# Editing a minibinder against a TnsA domain protein

The target is a TnsA endonuclease N-terminal domain-containing protein from Oscillospiraceae.

Target sequence: MSHWGNKLFGEGCRMERLGERTRDIRFYSNKNGDIVCLHSKWARNYARWLEEQAWVQSYQVGCPLDADIMGRISRAGIRTDYLQTGWATDFVIRYADGHKGVRELVQRGQLKKKAHVERLELSHRYWAATDTEWMVVIVDG

Starting binder: MSDIVSELLEELEKEAKAGKYSKKEVKRILRSFLRIIEASPMLSESEKEEFKRIINEWLKKLEQ

Computed backbone of the complex, before any changes:
């Protein structure tokens, strides 16, 4: 389905790159009733955990960001070209009560890099414009 | 986790001393990090308070 989610950038679970050393992890989601494509073992582990949570109704993986919203948010203090096209939010979760929440996964070692802090700040600004709960899941590695 | 915060702060100080970042830019990065800490459900409240204290001390030093 996608590199960072179900509809991200033309990549899917049945990747043309299966003959290469890079591939997505295919995962059957009971809550979504479909296969989702996960880009890492940490994302697969988090998805597996979401499947067990009663408060989770469904979720999207690798949700691409709306270019119009991206064009309207402030970029003050962000210098990294990570802001360019192609970036997608790791998880967008529909809660059982109908509200939505976002989870950006980040490895602990990435947080010492300014560029990753800036990427997360941009994600925060984007989702704050949409009245969506924003959280960061820090994973080992 | 406190090791990661310390490493980020040391790297930012080194880069600021080398002229790669202004004090204003460093402050913005630190405030963004505070937002990440607050939004991290995997951190205990005790861990969050410790990281906030460390970051706020650095913010105060940069204002001096």
């Amino acid at each position: 389905m996608s590199h960072w989610g179900n509809k991200l950038f033309g990549e899917g679970c049945r990747m043309e790159r299966l003959g290469e050393r890079t591939r997505d992890i295919r995962f059957y989601s009971n809550k979504n009733g479909d296969i989702v494509c996960l880009h890492s073992k940490w994302a697969r582990n988090y998805a597996r955990w979401l499947e067990e949570q009663a408060w989770v109704q469904s979720y999207q993986v690798g949700c691409p960001l709306d270019a119009d919203i991206m064009g309207r948010i402030s970029r003050a203090g962000i210098r990294t070209d990570y802001l360019q096209t192609g970036w997608a939010t790791d998880f967008v979760i529909r809660y059982a009560d109908g509200h939505k929440g976002v989870r950006e996964l980040v490895q602990r070692g990435q947080l010492k890099k300014k560029a990753h802090v800036e990427r997360l700040e941009l994600s925060h600004r984007y989702w704050a414009a949409t009245d969506t709960e924003w959280m960061v899941v820090i994973v080992d590695g | 986790m406190s090791d990661i915060v310390s490493e980020l702060l040391e790297e930012l100080e080194k880069e600021a001393k080398a002229g790669k970042y202004s004090k204003k830019e460093v402050k913005r990065i630190l405030r963004s990090f505070l937002r990440i800490i607050e939004a991290s459900p995997m951190l205990s409240e005790s861990e969050k308070e410790e990281f906030k204290r460390i970051i706020n001390e650095w913010l105060k030093k940069l204002e001096q």

All structures and binding effects here are computed, not measured.

## Helix 2 and its neighbors

The first design makes the edit S32Y in the binder's helix 2, where serine touches and hydrogen-bonds to target E121. Predicted binding is greatly improved, and this becomes the running best. Y32 lies against target G77, E118 and E121 and hydrogen-bonds to R125 and the G77 backbone, while binder R35 gains contact with target W134. Tyrosine probably helps by spanning a gap between the target's helix and loop that serine cannot cross.

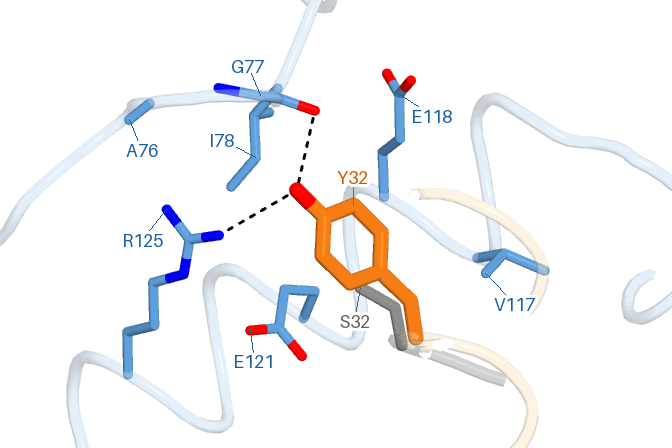
S32Y, with the old side chain gray, the new one orange, and target residues including G77, E118, E121 and R125 blue. The close-ups each come from a single predicted structure, whose polar contacts are dashed; a bond that most other predictions lack is treated as absent in the text.

Next is I4F+R35H+S40I. I4 touches target R108 and L111, R35 forms a salt bridge with target E121 and rests on H124 and W134, and S40 hydrogen-bonds to the target's V136 backbone. The design underperforms badly in silico. It has no reliable placement on the target, so new contacts cannot be read or blame assigned.

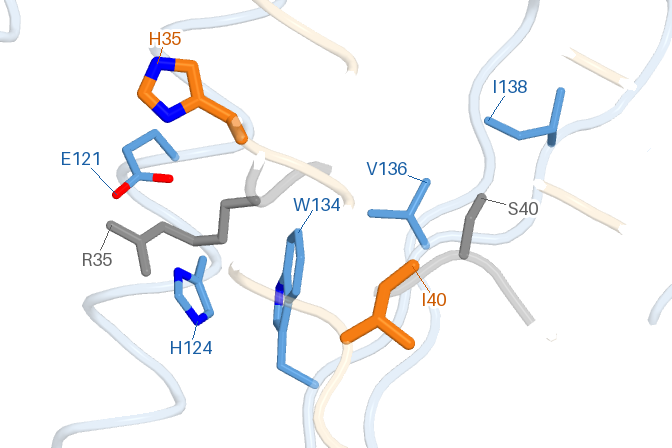
R35H and S40I beside target E121, H124, W134, V136 and I138.

E7Q+Y21W+I29G+Y32H replaces the new tyrosine along with E7 (on target K112), Y21 (on target R79 and K114) and I29 (on target K114 and E118). Predicted binding is sharply reduced, and the binding mode is uncertain. Histidine may not reach tyrosine's partners, and glycine may loosen helix 2.

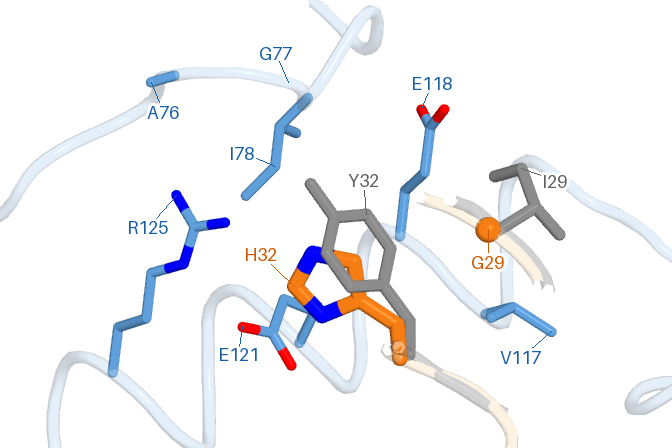
Y32H and I29G laid onto the earlier pose, near target G77, E118, E121 and R125.

R35H alone removes the arginine that meets target E121, H124 and W134. This is predicted to weaken binding severely, leaving no trustworthy docked arrangement. In this background, the long, charged side chain seems to be a needed anchor.

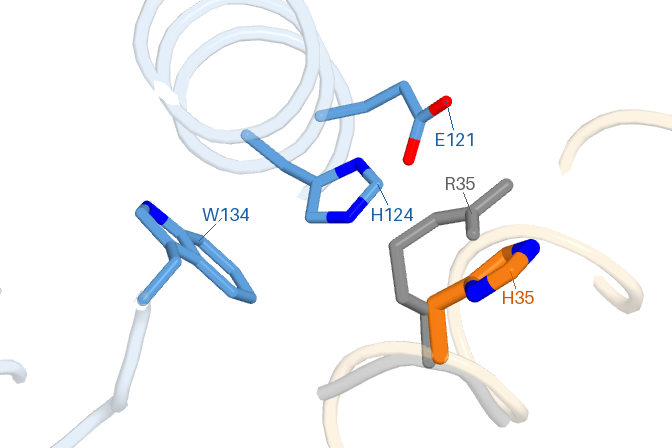
R35H laid onto the earlier pose, with target E121, H124 and W134.

## Helix 1 and the loop after helix 2

In M1E+L12E+E15I+R28K, the original M1 touches target I138 and R28 touches target G77, while L12 and E15 have no consistent partner. The design is far inferior by the score and cannot be placed with confidence. Replacing a helical leucine with a charge could disturb the binder's own fold, though no edit is isolated.

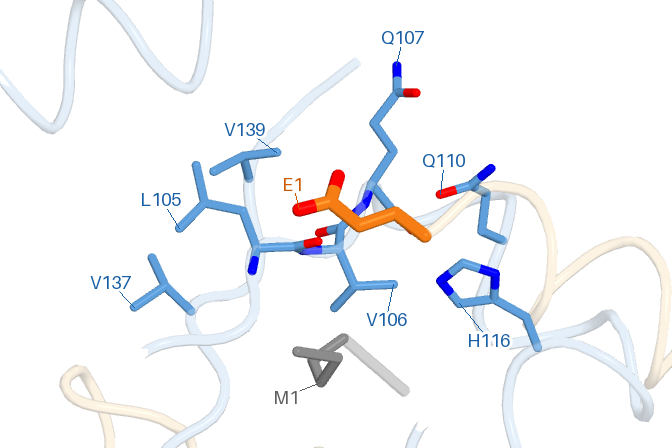
M1E laid onto the earlier pose, near target V106, Q107, Q110 and V139.

M42Q changes a loop residue that rests on target V137. Predicted binding is essentially unchanged, and the edit is not kept. Q42 retains that contact, touches target I138 and hydrogen-bonds to its backbone. The new bond may only repay the cost of taking a polar group out of water.

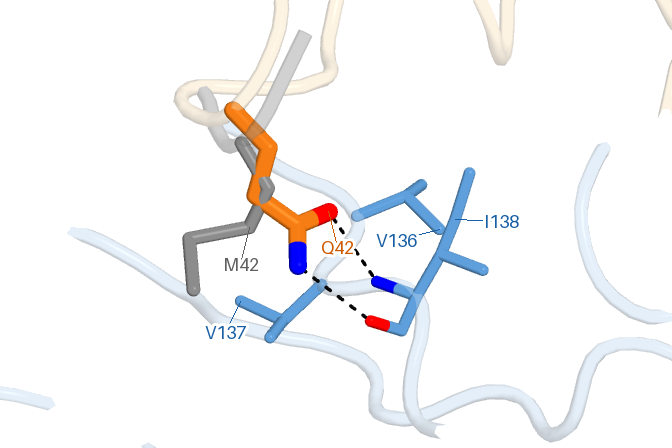
M42Q alongside target V136, V137 and I138.

I4L+Y21K+R35F+P41S alters the residues touching target R108 and L111 (I4), R79 and K114 (Y21), E121, H124 and W134 (R35), and M135 (P41). It is predicted to destabilize the complex. The binder shifts: L4 reaches target I138 through D140, S41 hydrogen-bonds to the target's V136 backbone, and K21 only grazes target K112. F35 keeps arginine's neighbors without the salt bridge. That loss, with lost contacts at target G77 and K114, may outweigh the gains.

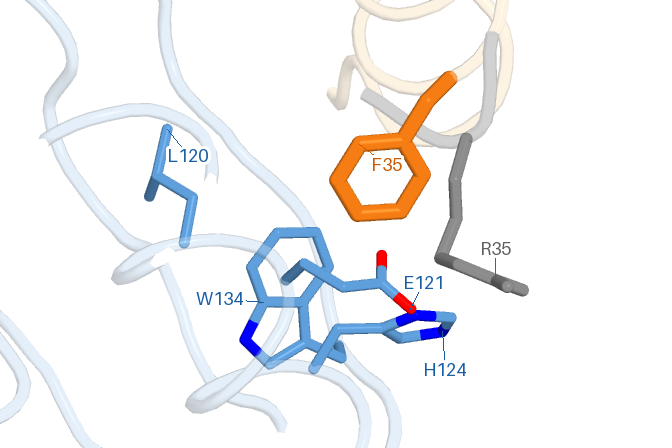
R35F among target L120, E121, H124 and W134.

Y21E+R28K+A39L+S40R again changes Y21 and R28, which touch target R79, K114 and G77 between them. A39 sits against target W134, and both A39 and S40 hydrogen-bond to the target's V136 backbone. Predicted binding is much reduced, with no dependable complex. Leucine and arginine may be too bulky for so close an approach to the strand.

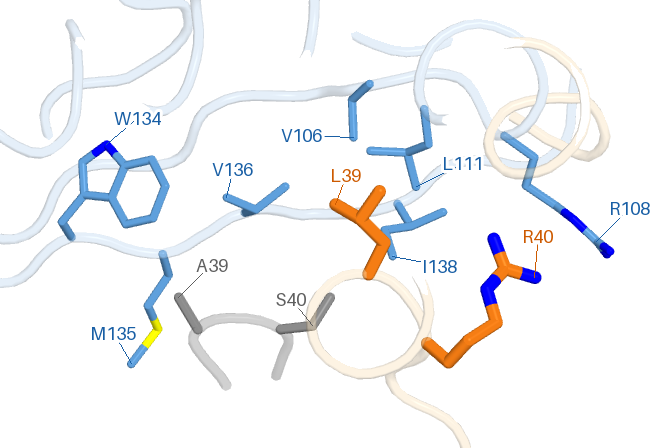
S40R and A39L laid onto the earlier pose, near target L111, W134, V136 and I138.

Y32V+I36L+S40V replaces the tyrosine linking target G77 and R125, the isoleucine among target L111, V117, L120 and V136, and the serine bonded to target V136. It heavily underperforms the running best in silico, and its position is unresolved. Valine can make none of the old side-chain hydrogen bonds, a plausible cause, while leucine's own effect is unknown.

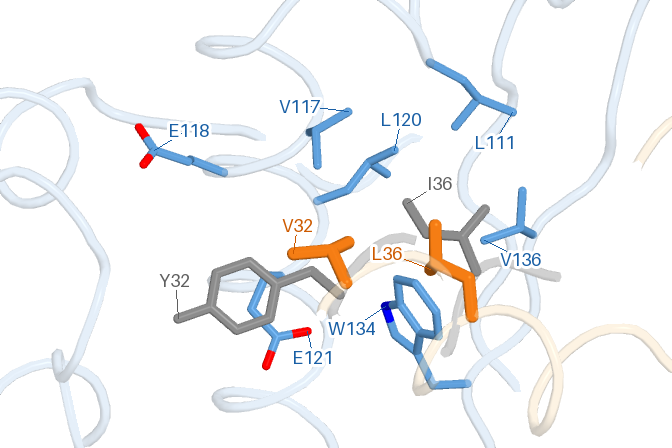
Y32V and I36L with target L111, V117, L120, E121 and V136.

E11T edits a helix 1 residue that just brushes target K112. The design is level by the score, so E11 stays. T11 has no lasting target contact, and there is probably little to lose here.

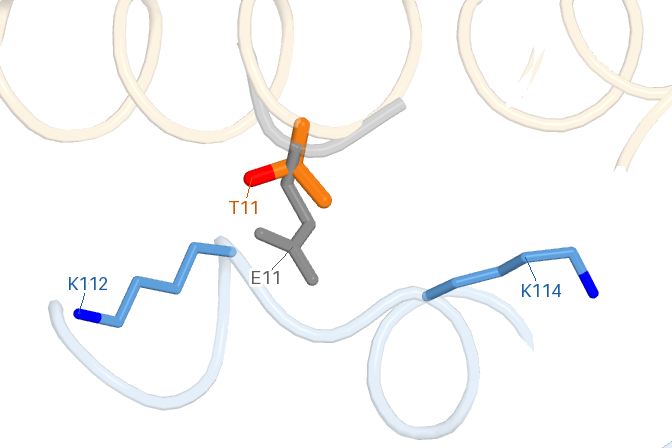
E11T near target K112 and K114.

With E7Y+E15Y+A39L+P41M, the affected contacts are E7 with target K112, A39 with target W134 and V136, and P41 with target M135; E15 has no regular partner. The set is predicted to destabilize the complex greatly, and no clear binding mode emerges. Both designs containing A39L fare badly, which suggests crowding without proving it.

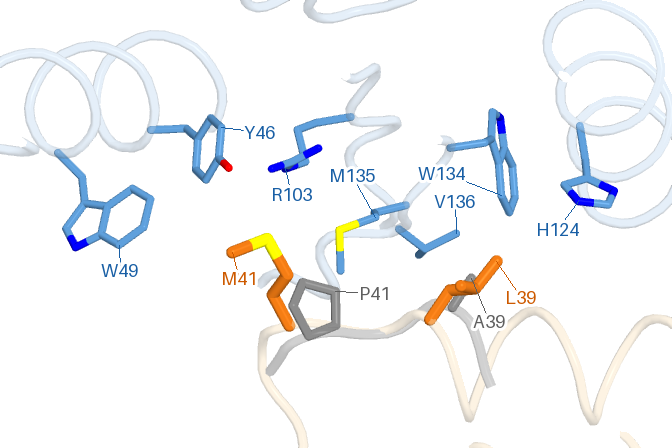
P41M and A39L near target R103, W134, M135 and V136.

E7S+Y32A+I36Y changes the glutamate on target K112, the bridging tyrosine, and the isoleucine in the hydrophobic patch around target L111 and L120. The result is far inferior by the score, with too uncertain a placement to assign contacts. Alanine gives up the ring and hydroxyl at binder position 32, and tyrosine may overfill the space at 36.

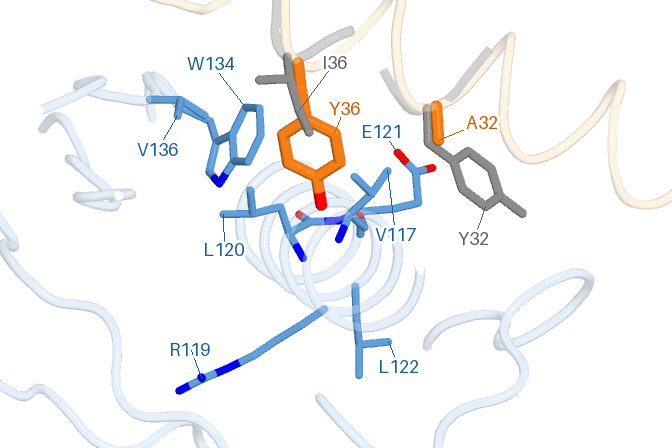
I36Y and Y32A laid onto the earlier pose, with target V117, L120, E121 and V136.

## Contacts along the target's helix and strand

The running best still carries only S32Y when I4F+I29L+P41V is tried. I4 touches target R108 and L111, I29 touches target K114 and E118, and P41 touches target M135. The combination is predicted to strengthen binding and becomes the running best.

F4 now meets target R108 and I138, and L29 meets target K114 and V117. V41 lies on target M135 and V137 and makes a backbone hydrogen bond with V136. Binder E25 gains a salt bridge to target K114, binder F33 trades target L111 for V117, and binder M1 and I36 lose target I138 and V136, respectively. Unlike proline, valine has a backbone NH to offer a strand, which may explain the gain, but the three edits share the credit.

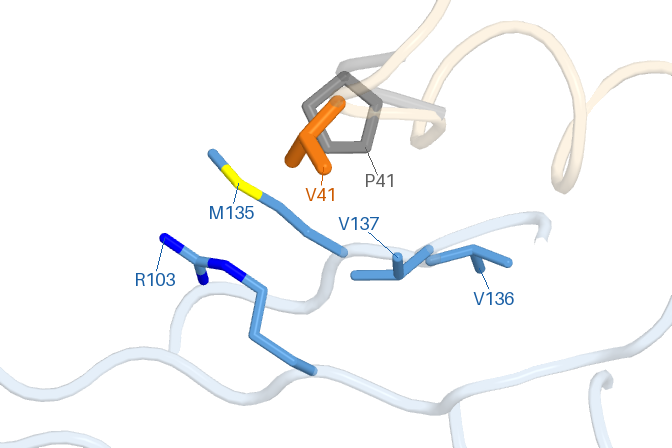
P41V beside target R103, M135, V136 and V137.

From there, F4I+Y32F+S40T changes F4 on target R108 and I138, Y32 with its bonds to target G77 and R125, and S40, now only skimming target V136 and I138. Predicted binding is greatly reduced. I4 keeps only target R108, and T40 hydrogen-bonds to the target's V136 backbone. F32 still lies on target V117 and E121 but makes neither hydrogen bond, while binder L29 and R35 lose target V117 and W134, respectively. The missing hydroxyl is a likely contributor, though the other edits may matter too.

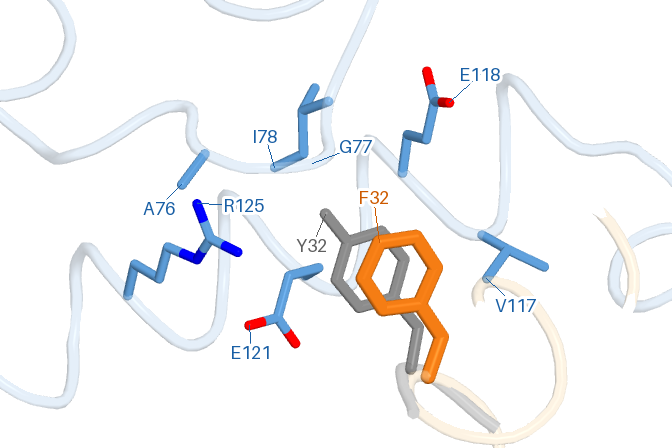
Y32F among target G77, V117, E121 and R125.

R35H is tried alone again, with arginine now hydrogen-bonding to target H124 as well as pairing with E121 and touching W134. This time predicted binding is about unchanged, and the edit is not adopted. H35 hydrogen-bonds to target E121 and rests on H124, and binder I36 regains target V136. Presumably I4F+I29L+P41V holds the binder well enough to make the salt bridge dispensable.

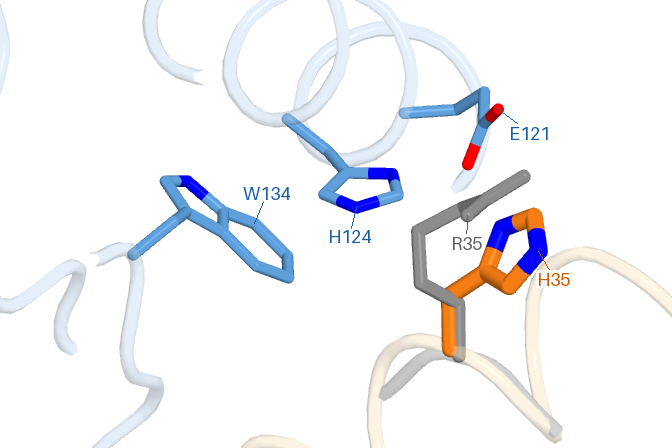
R35H with target E121, H124 and W134.

E10K reverses a charge at a helix 1 position with no persistent target contact. It makes no real difference in silico and is left out. K10 finds no partner either, probably because it is too far from the target.

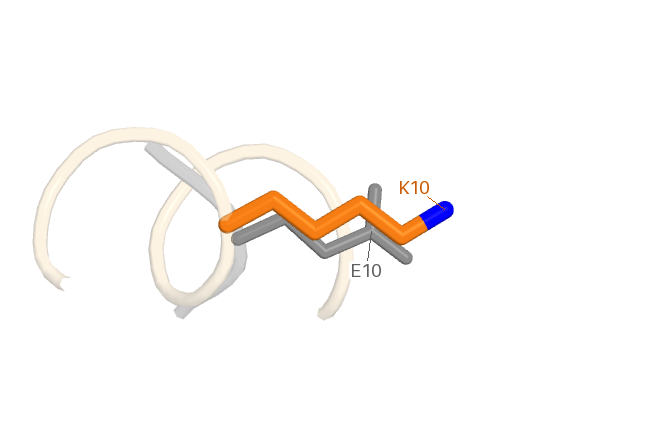
E10K, with no target residue near enough to be drawn.

R28S+R35H+S40I+M42Q edits R28 on target G77, R35 on target E121, H124 and W134, S40 near target V136 and I138, and M42 on target V137. The design outperforms the running best in silico, and all four edits are kept.

I40 settles against target V136 and I138, and Q42 touches target I138 and hydrogen-bonds to its backbone. H35 again engages target E121 and H124, while S28 has no stable contact. Binder M1 returns to target I138, binder E11 forms a salt bridge with target K112, and binder Y32 loses its bond to target R125. R35H and M42Q are each neutral at best on their own, so the added hydrophobic contact of I40 is an appealing explanation, although no design isolates it.

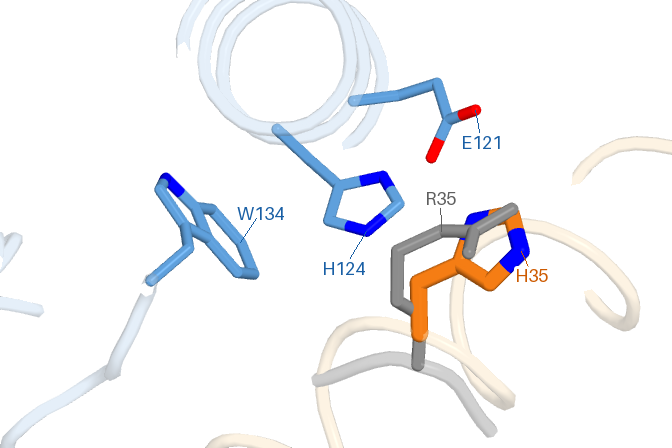
R35H facing target E121, H124 and W134.

## The whole interface

That last design is the overall best, carrying I4F+R28S+I29L+S32Y+R35H+S40I+P41V+M42Q. Its predicted binding is greatly improved over the start, and its interface is modelled with confidence.

Final binder: MSDFVSELLEELEKEAKAGKYSKKEVKSLLRYFLHIIEAIVQLSESEKEEFKRIINEWLKKLEQ

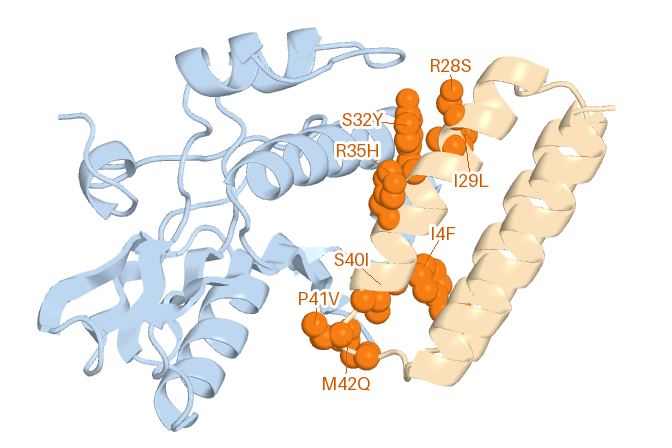
The whole final complex, with the target pale blue, the binder pale orange, and side chains that differ from the start as orange spheres.

The predictions most clearly favor tyrosine at binder position 32, with its ring on the target helix near E121 and its hydroxyl reaching the target's G77 backbone. Around it, they favor hydrophobic binder residues (F4, L8, L29, F33 and I36) covering target L111, V117 and L120, with binder E11 and E25 pairing with target K112 and K114. Binder position 35 does best with a polar partner for target E121: arginine, or histidine once the surrounding interface supports it.

Along the target strand from W134 to I138, the favored binder has a small A39, hydrophobic I40 and V41, and hydrogen bonds to the target backbone from A39, V41 and Q42. Single edits at binder positions 10 and 11 matter little. The predictions argue against replacing binder Y32, enlarging A39 or I36, putting glycine at 29 or charging position 12, although each of these warnings comes from designs with several edits.